Tuning an antibody Fv against a putative structural protein from a viral metagenome

The site on this viral protein is mostly helical and places arginines and lysines beside exposed hydrophobic side chains. A binder has to accommodate both kinds of surface at once. All structures and binding verdicts here are predictions, with no experiment behind them.

Target: MDVVKKMIRRHEEYRETVYLDTEEIPTGGWGHAFHVGSKLPMDIWEQIFEYDFNLHADEFCKFKERFHLNTNAARDAALIDMMFCMGASRLRKFVKMITALVLEDYQTAADEILDSDFGRTHKNRAAELAGIMRTGKL

Starting Fv: VH: QVQLVQSGAEVKKPGASVKVSCKASGYTFTSYTIHWVRQAPGQGLEWMGETDYSGRHTTYNEKFKGKATMTRDTSTSTAYMELSSLRSEDTAVYYCTIEDDDTDALAYWGQGTLVTVSS VL: DIVMTQTPLSLSVTPGQPASISCRSSQSLGGLPEFIPLEWYLQKPGQSPKLLIYKVSNRASGVPDRFSGSGSGTDFTLKISRVEAEDVGVYYCFQNLHRPPTFGQGTKLEIK

Folding the sequences together gives this model.
């Protein structure tokens, strides 16, 4: 079985990026086809989630250091959730929220989460994150 | 040092599509957000949209939703913008630009790509 | 959309003289000035735009100290203490706080 896997990997040639094959099917890895309706087991989706989570958590660590925030673990979790949703560039543009975080005014920071494009487009998510920001508790 | 090189000028007929490329060198792909800005002849600058380094966070100016599609290929350090259903008012110079994470500003600009749409 | 209004739209300056360009936003940009994504760009004839000022008052790398930015709230200013021939072109302010980000209409600077 290991000999067969090595032979297949050699023939399929690894590609780390998703590209369109000659049939215009999105393809990546060792010849894995992605199309609308593709299905993968939960454990593979968990690995993809861990990759995405770690990428955004690392960006949050840079964000926290850059602005010298003194947020606790619960407030960090709320900010990582927002980082995952919008990315670092957009989160760094939340000037009023960041100003409030720097001043350790977590009531104002929570209000700014609600009064934002994020708050308007993700109402339930924003309400939960604002609550965590306000209280400092999950 | 960061450099952005765009694909060459294009002449298209109404109804066609065009895909402008923007190849970057001298930066870490995971560190920057790429923006697209247009400038119609004799006019000012207009922001079209952005895609972050992960590709997960793409935002369009509402004016260009359905008109523009912004994508990235990290393996070649190349960003793309495709314009569909071209009309004469889409005639413009299209710039790619990188938002630098130190300044949070559009610090690096491509040379621009002239797209001309004419009968 | 946030409208960024520049005044004047055109100015003609004798070399060595100061110049000042105003940019007013239709809504307050708010926050501490050191965080506000308000920028100034110069587009010289036939060239791509170049960053001059970021976060209201910070000069980009390689920008001469005769350029300065200031302002808060809705009112922002770019000043050139002594205009030189290479300063000709169109100056744009830009806000990237409110979505969508918007440029001012531009101010053309010419030499008398």
């Amino acid at each position: 079985m290991d000999v067969v896997k090595k032979m297949i990997r050699r023939h399929e040639e690894y590609r780390e990026t998703v590209y369109l094959d000659t049939e215009e099917i999105p393809t990546g890895g060792w010849g894995h086809a992605f199309h609308v309706g593709s299905k993968l087991p939960m454990d593979i989706w968990e690995q993809i989630f861990e990759y995405d989570f770690n990428l955004h958590a690392d960006e949050f660590c840079k964000f926290k250091e850059r602005f010298h925030l003194n947020t606790n673990a619960a407030r960090d979790a709320a900010l990582i959730d927002m980082m995952f949703c919008m990315g670092a560039s957009r989160l760094r543009k939340f000037v009023k929220m960041i100003t409030a975080l720097v001043l350790e005014d977590y009531q104002t920071a929570a209000d700014e989460i609600l009064d934002s494009d994020f708050g308007r487009t993700h109402k339930n998510r924003a309400a939960e994150l604002a609550g965590i920001m306000r209280t400092g508790k999950l | 040092q960061v450099q952005l090189v765009q694909s060459g000028a294009e002449v298209k007929k109404p109804g066609a599509s065009v895909k402008v490329s923007c190849k970057a060198s001298g930066y870490t792909f995971t560190s920057y957000t790429i923006h697209w800005v247009r400038q119609a002849p004799g006019q000012g600058l207009e922001w079209m949209g952005e895609t972050d380094y992960s590709g997960r966070h793409t935002t369009y100016n509402e004016k260009f939703k359905g008109k523009a599609t912004m994508t990235r290929d990290t393996s070649t350090s190349t960003a793309y913008m495709e314009l569909s259903s071209l009309r004469s008012e889409d005639t413009a110079v299209y710039y790619c630009t990188i938002e630098d994470d130190d300044t949070d500003a559009l610090a690096y600009w491509g040379q621009g790509t002239l797209v001309t749409v004419s009968s | 959309d946030i409208v960024m209004t520049q005044t004047p739209l055109s100015l003609s300056v004798t070399p060595g003289q100061p110049a000042s360009i105003s940019c007013r936003s239709s809504q307050s940009l708010g926050g501490l000035p050191e965080f506000i994504p308000l920028e100034w760009y110069l587009q010289k004839p036939g060239q791509s735009p170049k960053l001059l000022i970021y976060k209201v008052s910070n000069r980009a790398s390689g920008v001469p100290d005769r350029f300065s930015g200031s302002g808060s709230g809705t009112d922002f200013t770019l000043k050139i203490s002594r205009v030189e021939a290479e300063d000709v072109g169109v100056y744009y302010c830009f806000q990237n706080l409110h979505r969508p980000p918007t440029f001012g209409q531009g101010t053309k600077l010419e030499i008398k």

H: and L: mark the binder's heavy and light chains, each numbered sequentially, and unprefixed residues are the target's.

1. The first candidate combines H:E99N, H:D104E, L:F35I and L:K55W. H:Glu99 engages Ser89 and Lys93, H:Asp104 pairs with Arg66 and Arg92, L:Phe35 covers Phe67, Val95, Ile98 and Val102, and L:Lys55 lies near the like-charged Arg66. The set is predicted to strongly disfavor complex formation. No reliable pose emerges, perhaps because salt bridges and hydrophobic packing are disturbed together.

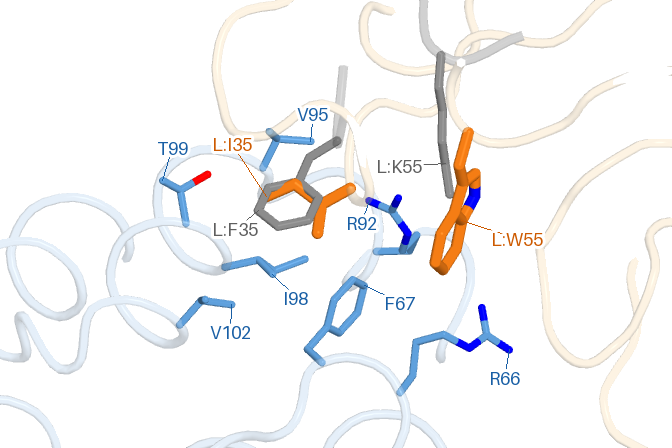
L:F35I and L:K55W near Arg66, Phe67 and Val95, with old side chains gray, new ones orange and target residues blue. Dashes in these pictures mark polar contacts in a single prediction; the text goes by what most predictions agree on, which may be fewer bonds.

2. Next come H:A105G, L:G31V, L:N96D and L:L97F. H:Ala105 has no steady contact, L:Gly31 grazes Val95, Lys96 and Thr99, and in CDR-L3, L:Asn96 rests on Lys93 and L:Leu97 on Val95. The computed verdict is severe impairment. Without a credible complex, no single swap can be blamed.

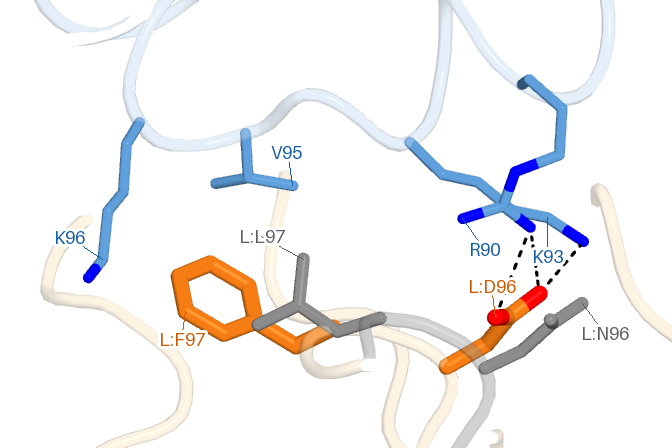
L:L97F and L:N96D with Arg90, Lys93, Val95 and Lys96.

3. This candidate carries H:T33N, H:R56E, L:G30A and L:I36V. In CDR-H2, H:Arg56 packs against and hydrogen-bonds to His56 and Phe84, while the others only brush Ser89, Val95 or Lys96. Calculations indicate much weaker binding. The pose is uncertain, though a glutamate near Asp52 could be repelled.

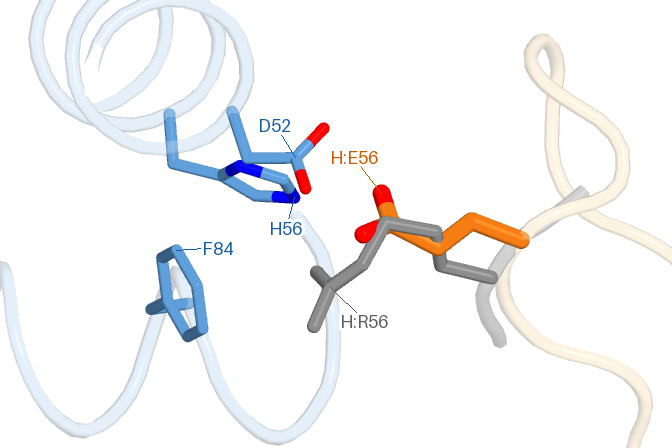
H:R56E, laid onto the earlier design's pose, with Asp52, His56 and Phe84.

4. H:R56L, H:E99Q, L:F35Y and L:L97G alter the contacts with His56 and Phe84, with Ser89 and Lys93, and with the patch around Val95. Relative to the running best, predicted binding is essentially unaffected, and the swaps are dropped. H:Gln99 keeps Ser89 but loses the salt bridge, L:Tyr35 keeps Phe67 and Val95, and the other two barely reach the target. A new bridge from H:Asp101 to Arg92 may help offset the losses.

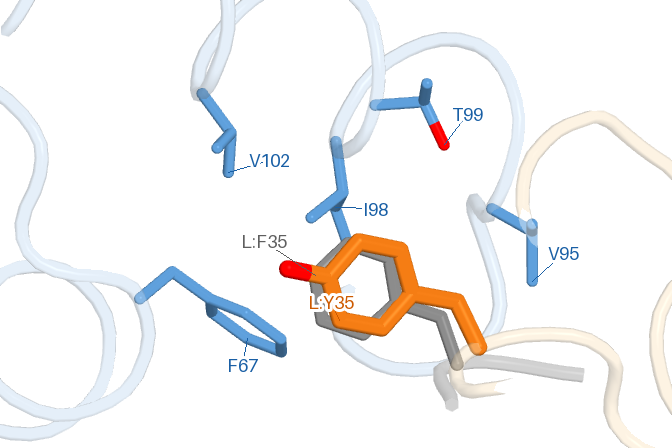
L:F35Y with Phe67, Val95, Ile98, Thr99 and Val102.

5. The swaps are H:S54Q, L:L32V, L:P37Y and L:N96W. H:Ser54 skims Leu55, L:Leu32 lies on Thr99, and L:Pro37 and L:Asn96 both meet Lys93. The expected effect is a large loss of binding. No dependable pose forms, and two large aromatics may crowd Lys93.

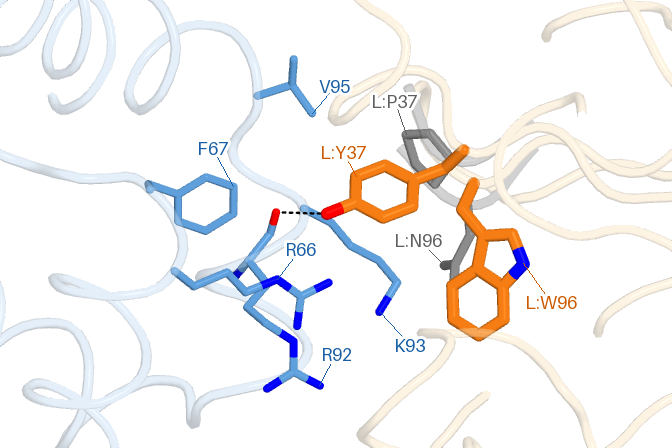
L:P37Y and L:N96W near Arg92, Lys93 and Val95.

6. H:E99G removes the CDR-H3 side chain that holds Ser89 and Lys93, while L:G31Y adds a ring at a glancing contact near Val95. Calculations indicate that the pair disfavors complex formation. Neither new residue makes steady contact, and light-chain packing on Thr99 and Lys93 disappears. H:Glu50 picks up Ser89, apparently too little compensation.

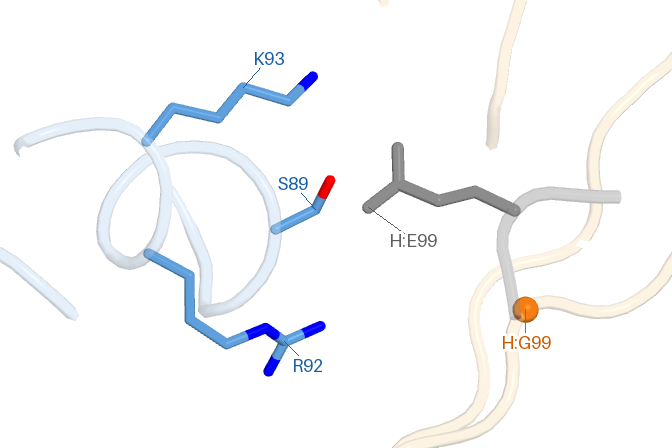
H:E99G with Ser89, Arg92 and Lys93.

7. H:D102Y replaces a CDR-H3 aspartate that only grazes Arg66. Modelled binding stays about level, so the starting design remains the running best. The tyrosine also just grazes Arg66, suggesting that this side chain contributes little.

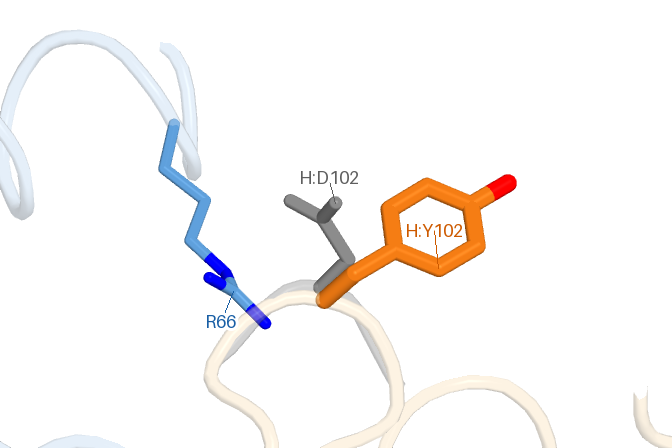
H:D102Y beside Arg66.

8. H:E99Q and H:D104E change the CDR-H3 acids that pair with Lys93, Arg66 and Arg92. The predicted verdict is severe impairment, with no trustworthy pose. Since H:E99Q is tolerated in candidate 4, suspicion falls on the longer acid at H:104, although the accompanying swaps differ.

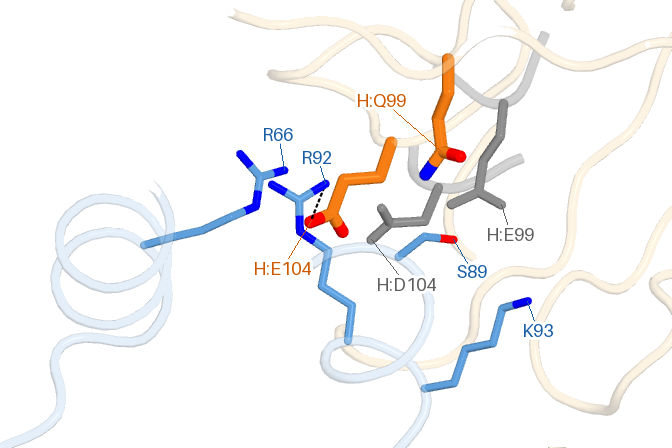
H:D104E and H:E99Q with Arg66, Ser89, Arg92 and Lys93.

9. L:L97E puts an acid in place of the leucine resting on Val95. Calculations indicate that it favors complex formation, and it joins the running best. The glutamate only lightly touches Lys93, Val95 and Lys96, while L:Phe35 gains Thr99 and H:Arg56 packs on Asp52. No salt bridge appears at L:97, so general attraction to the nearby lysines is a plausible explanation.

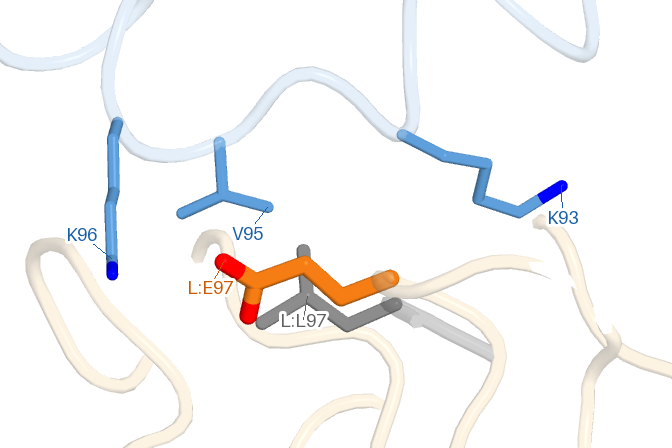
L:L97E with Lys93, Val95 and Lys96.

10. L:N96D and L:R99I both lie in CDR-L3, where L:Asn96 packs on Lys93 and L:Arg99 touches Asp117 close to the like-charged Arg90. Relative to the running best, the pair is predicted to strengthen binding, and both are kept. L:Asp96 forms salt bridges with Arg90 and Lys93, L:Ile99 packs on Arg90 and hydrogen-bonds through backbone to Asp117, and H:Glu50 also pairs with Arg90. Repulsion seems to give way to attraction. L:N96D also appears in the poorly faring candidate 2, so context evidently matters.

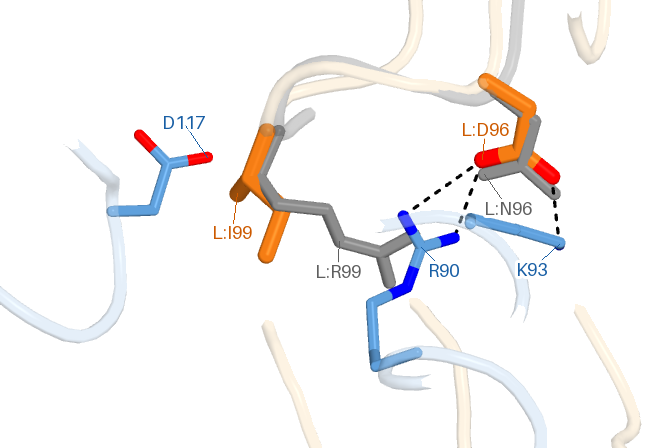
L:R99I and L:N96D with Arg90, Lys93 and Asp117.

11. This candidate brings H:H57Y, H:D101H, L:G31D and L:D96K. H:His57 contacts His56, Met86 and Gly87, H:Asp101 has a backbone hydrogen bond with Arg66, L:Gly31 skims Val95 and Thr99, and L:Asp96 bridges Arg90 and Lys93. The computed verdict is a steep decline, with no convincing pose. A lysine facing two positive side chains is one likely cause.

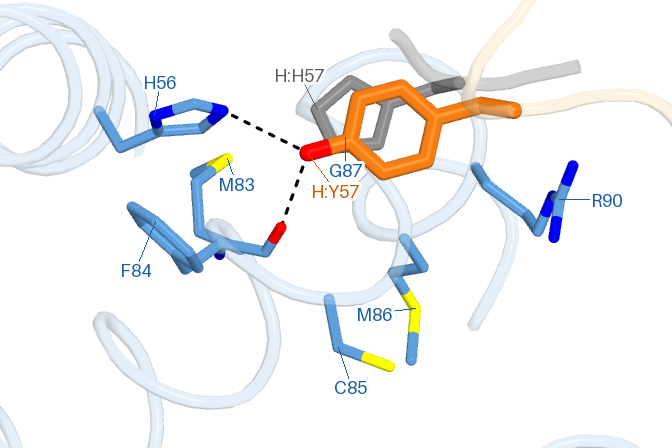
H:H57Y with His56, Phe84, Cys85, Met86 and Gly87.

12. H:E99D, L:G31L, L:L32Y and L:D96W come together. H:Glu99 now holds Ser89, Arg92 and Lys93, L:Gly31 and L:Leu32 brush Thr99, and L:Asp96 holds Arg90 and Lys93. Calculations indicate that the set strongly disfavors binding. No clear pose results, possibly because both of these acidic partners of Lys93 change.

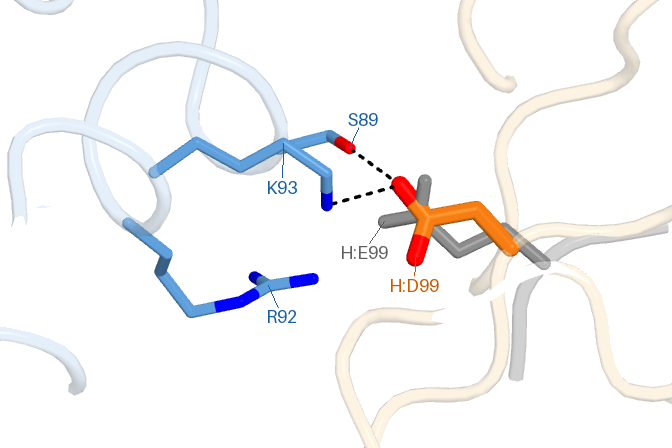
H:E99D with Ser89, Arg92 and Lys93.

13. L:D96W alone replaces the partner of Arg90 and Lys93. Relative to the running best, predicted binding falls sharply. Tryptophan still packs on Lys93, but the salt bridges vanish, as do backbone hydrogen bonds with Arg90, Arg66 and Asp117. Bulk apparently cannot substitute for charge here.

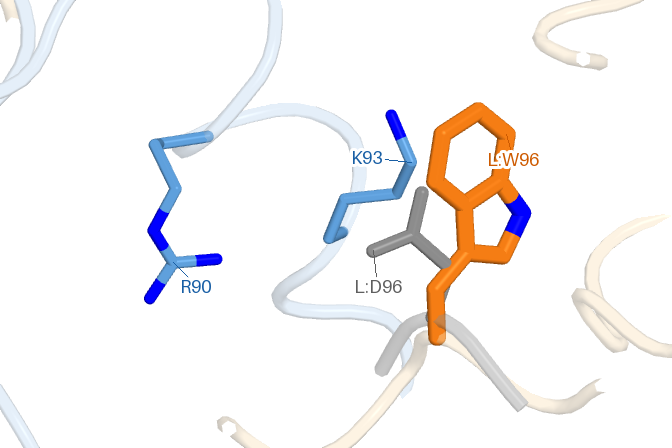
L:D96W with Arg90 and Lys93.

14. The swaps are H:R56M, H:D102Q, L:F35Y and L:H98Y. H:Arg56 contacts Phe84, H:Asp102 has a backbone hydrogen bond with Arg66, L:Phe35 covers the hydrophobic patch, and L:His98 grazes Lys96 and Asp117. The predicted verdict is improvement, and all four are carried forward. H:Met56 packs on Asp52, His56 and Phe84, and L:Tyr98 hydrogen-bonds to Lys96. H:Gln102 retains the backbone bond, and L:Tyr35 keeps the patch apart from Thr99. The added contacts may explain the gain, but no swap is isolated.

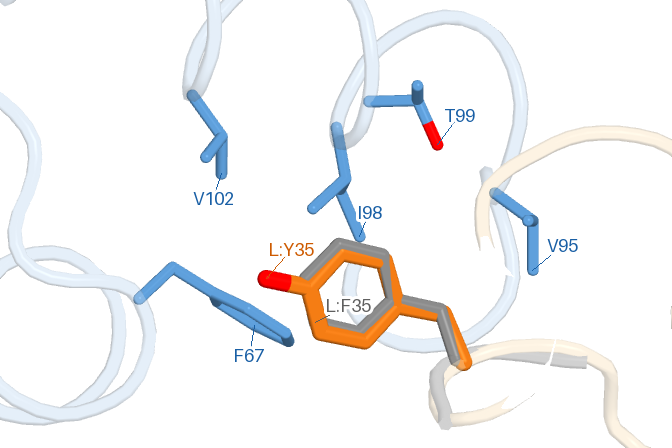
L:F35Y with Phe67, Val95, Ile98, Thr99 and Val102.

15. H:E99D shortens the acid reaching Ser89, Arg92 and Lys93, and H:D104F replaces the one paired with Arg66 and Arg92. Calculations indicate weaker binding, so neither is kept. H:Asp99 retains only Arg92, while H:Phe104 packs on Arg66, Phe67 and Arg92. The new packing probably fails to repay the lost salt bridges.

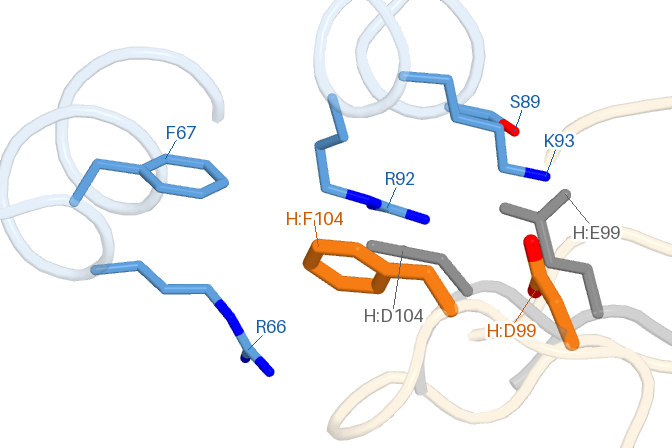
H:D104F and H:E99D with Arg66, Phe67, Ser89, Arg92 and Lys93.

Candidate 14 is the best overall, with a confidently modelled interface and far better predicted binding than the start. It carries H:R56M, H:D102Q, L:F35Y, L:N96D, L:L97E, L:H98Y and L:R99I.

Final Fv: VH: QVQLVQSGAEVKKPGASVKVSCKASGYTFTSYTIHWVRQAPGQGLEWMGETDYSGMHTTYNEKFKGKATMTRDTSTSTAYMELSSLRSEDTAVYYCTIEDDQTDALAYWGQGTLVTVSS VL: DIVMTQTPLSLSVTPGQPASISCRSSQSLGGLPEYIPLEWYLQKPGQSPKLLIYKVSNRASGVPDRFSGSGSGTDFTLKISRVEAEDVGVYYCFQDEYIPPTFGQGTKLEIK

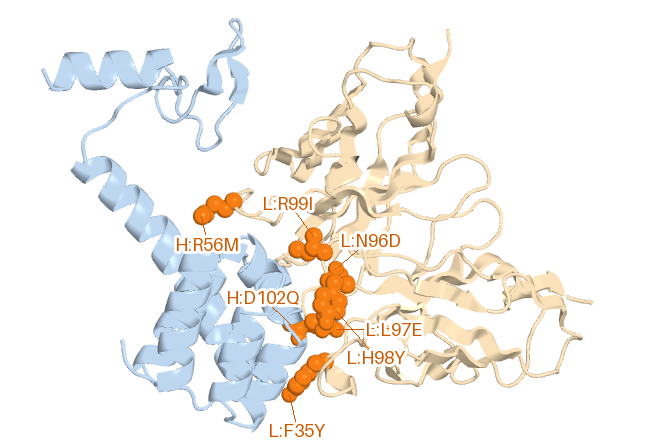
The final complex, with the target pale blue, the binder pale orange and side chains that differ from the start as orange spheres.

The predictions favor acids facing Arg66, Arg90, Arg92 and Lys93: aspartate at L:96 and H:104, and glutamate at H:50 and H:99, with another at L:97 near the lysines. They favor an aromatic ring at L:35 over Phe67, Val95, Ile98 and Val102, and H:Met56 and H:His57 against His56 and the stretch from Phe84 to Gly87. Tyrosine suits L:98 beside Lys96, and an uncharged side chain suits L:99 against Arg90. The clearest thing to avoid is trading the L:96 acid for bulk. Positive charge near Arg90, changes in acid length at H:99 or H:104, and replacement of L:Gly31 also look unfavorable, though only from combined swaps.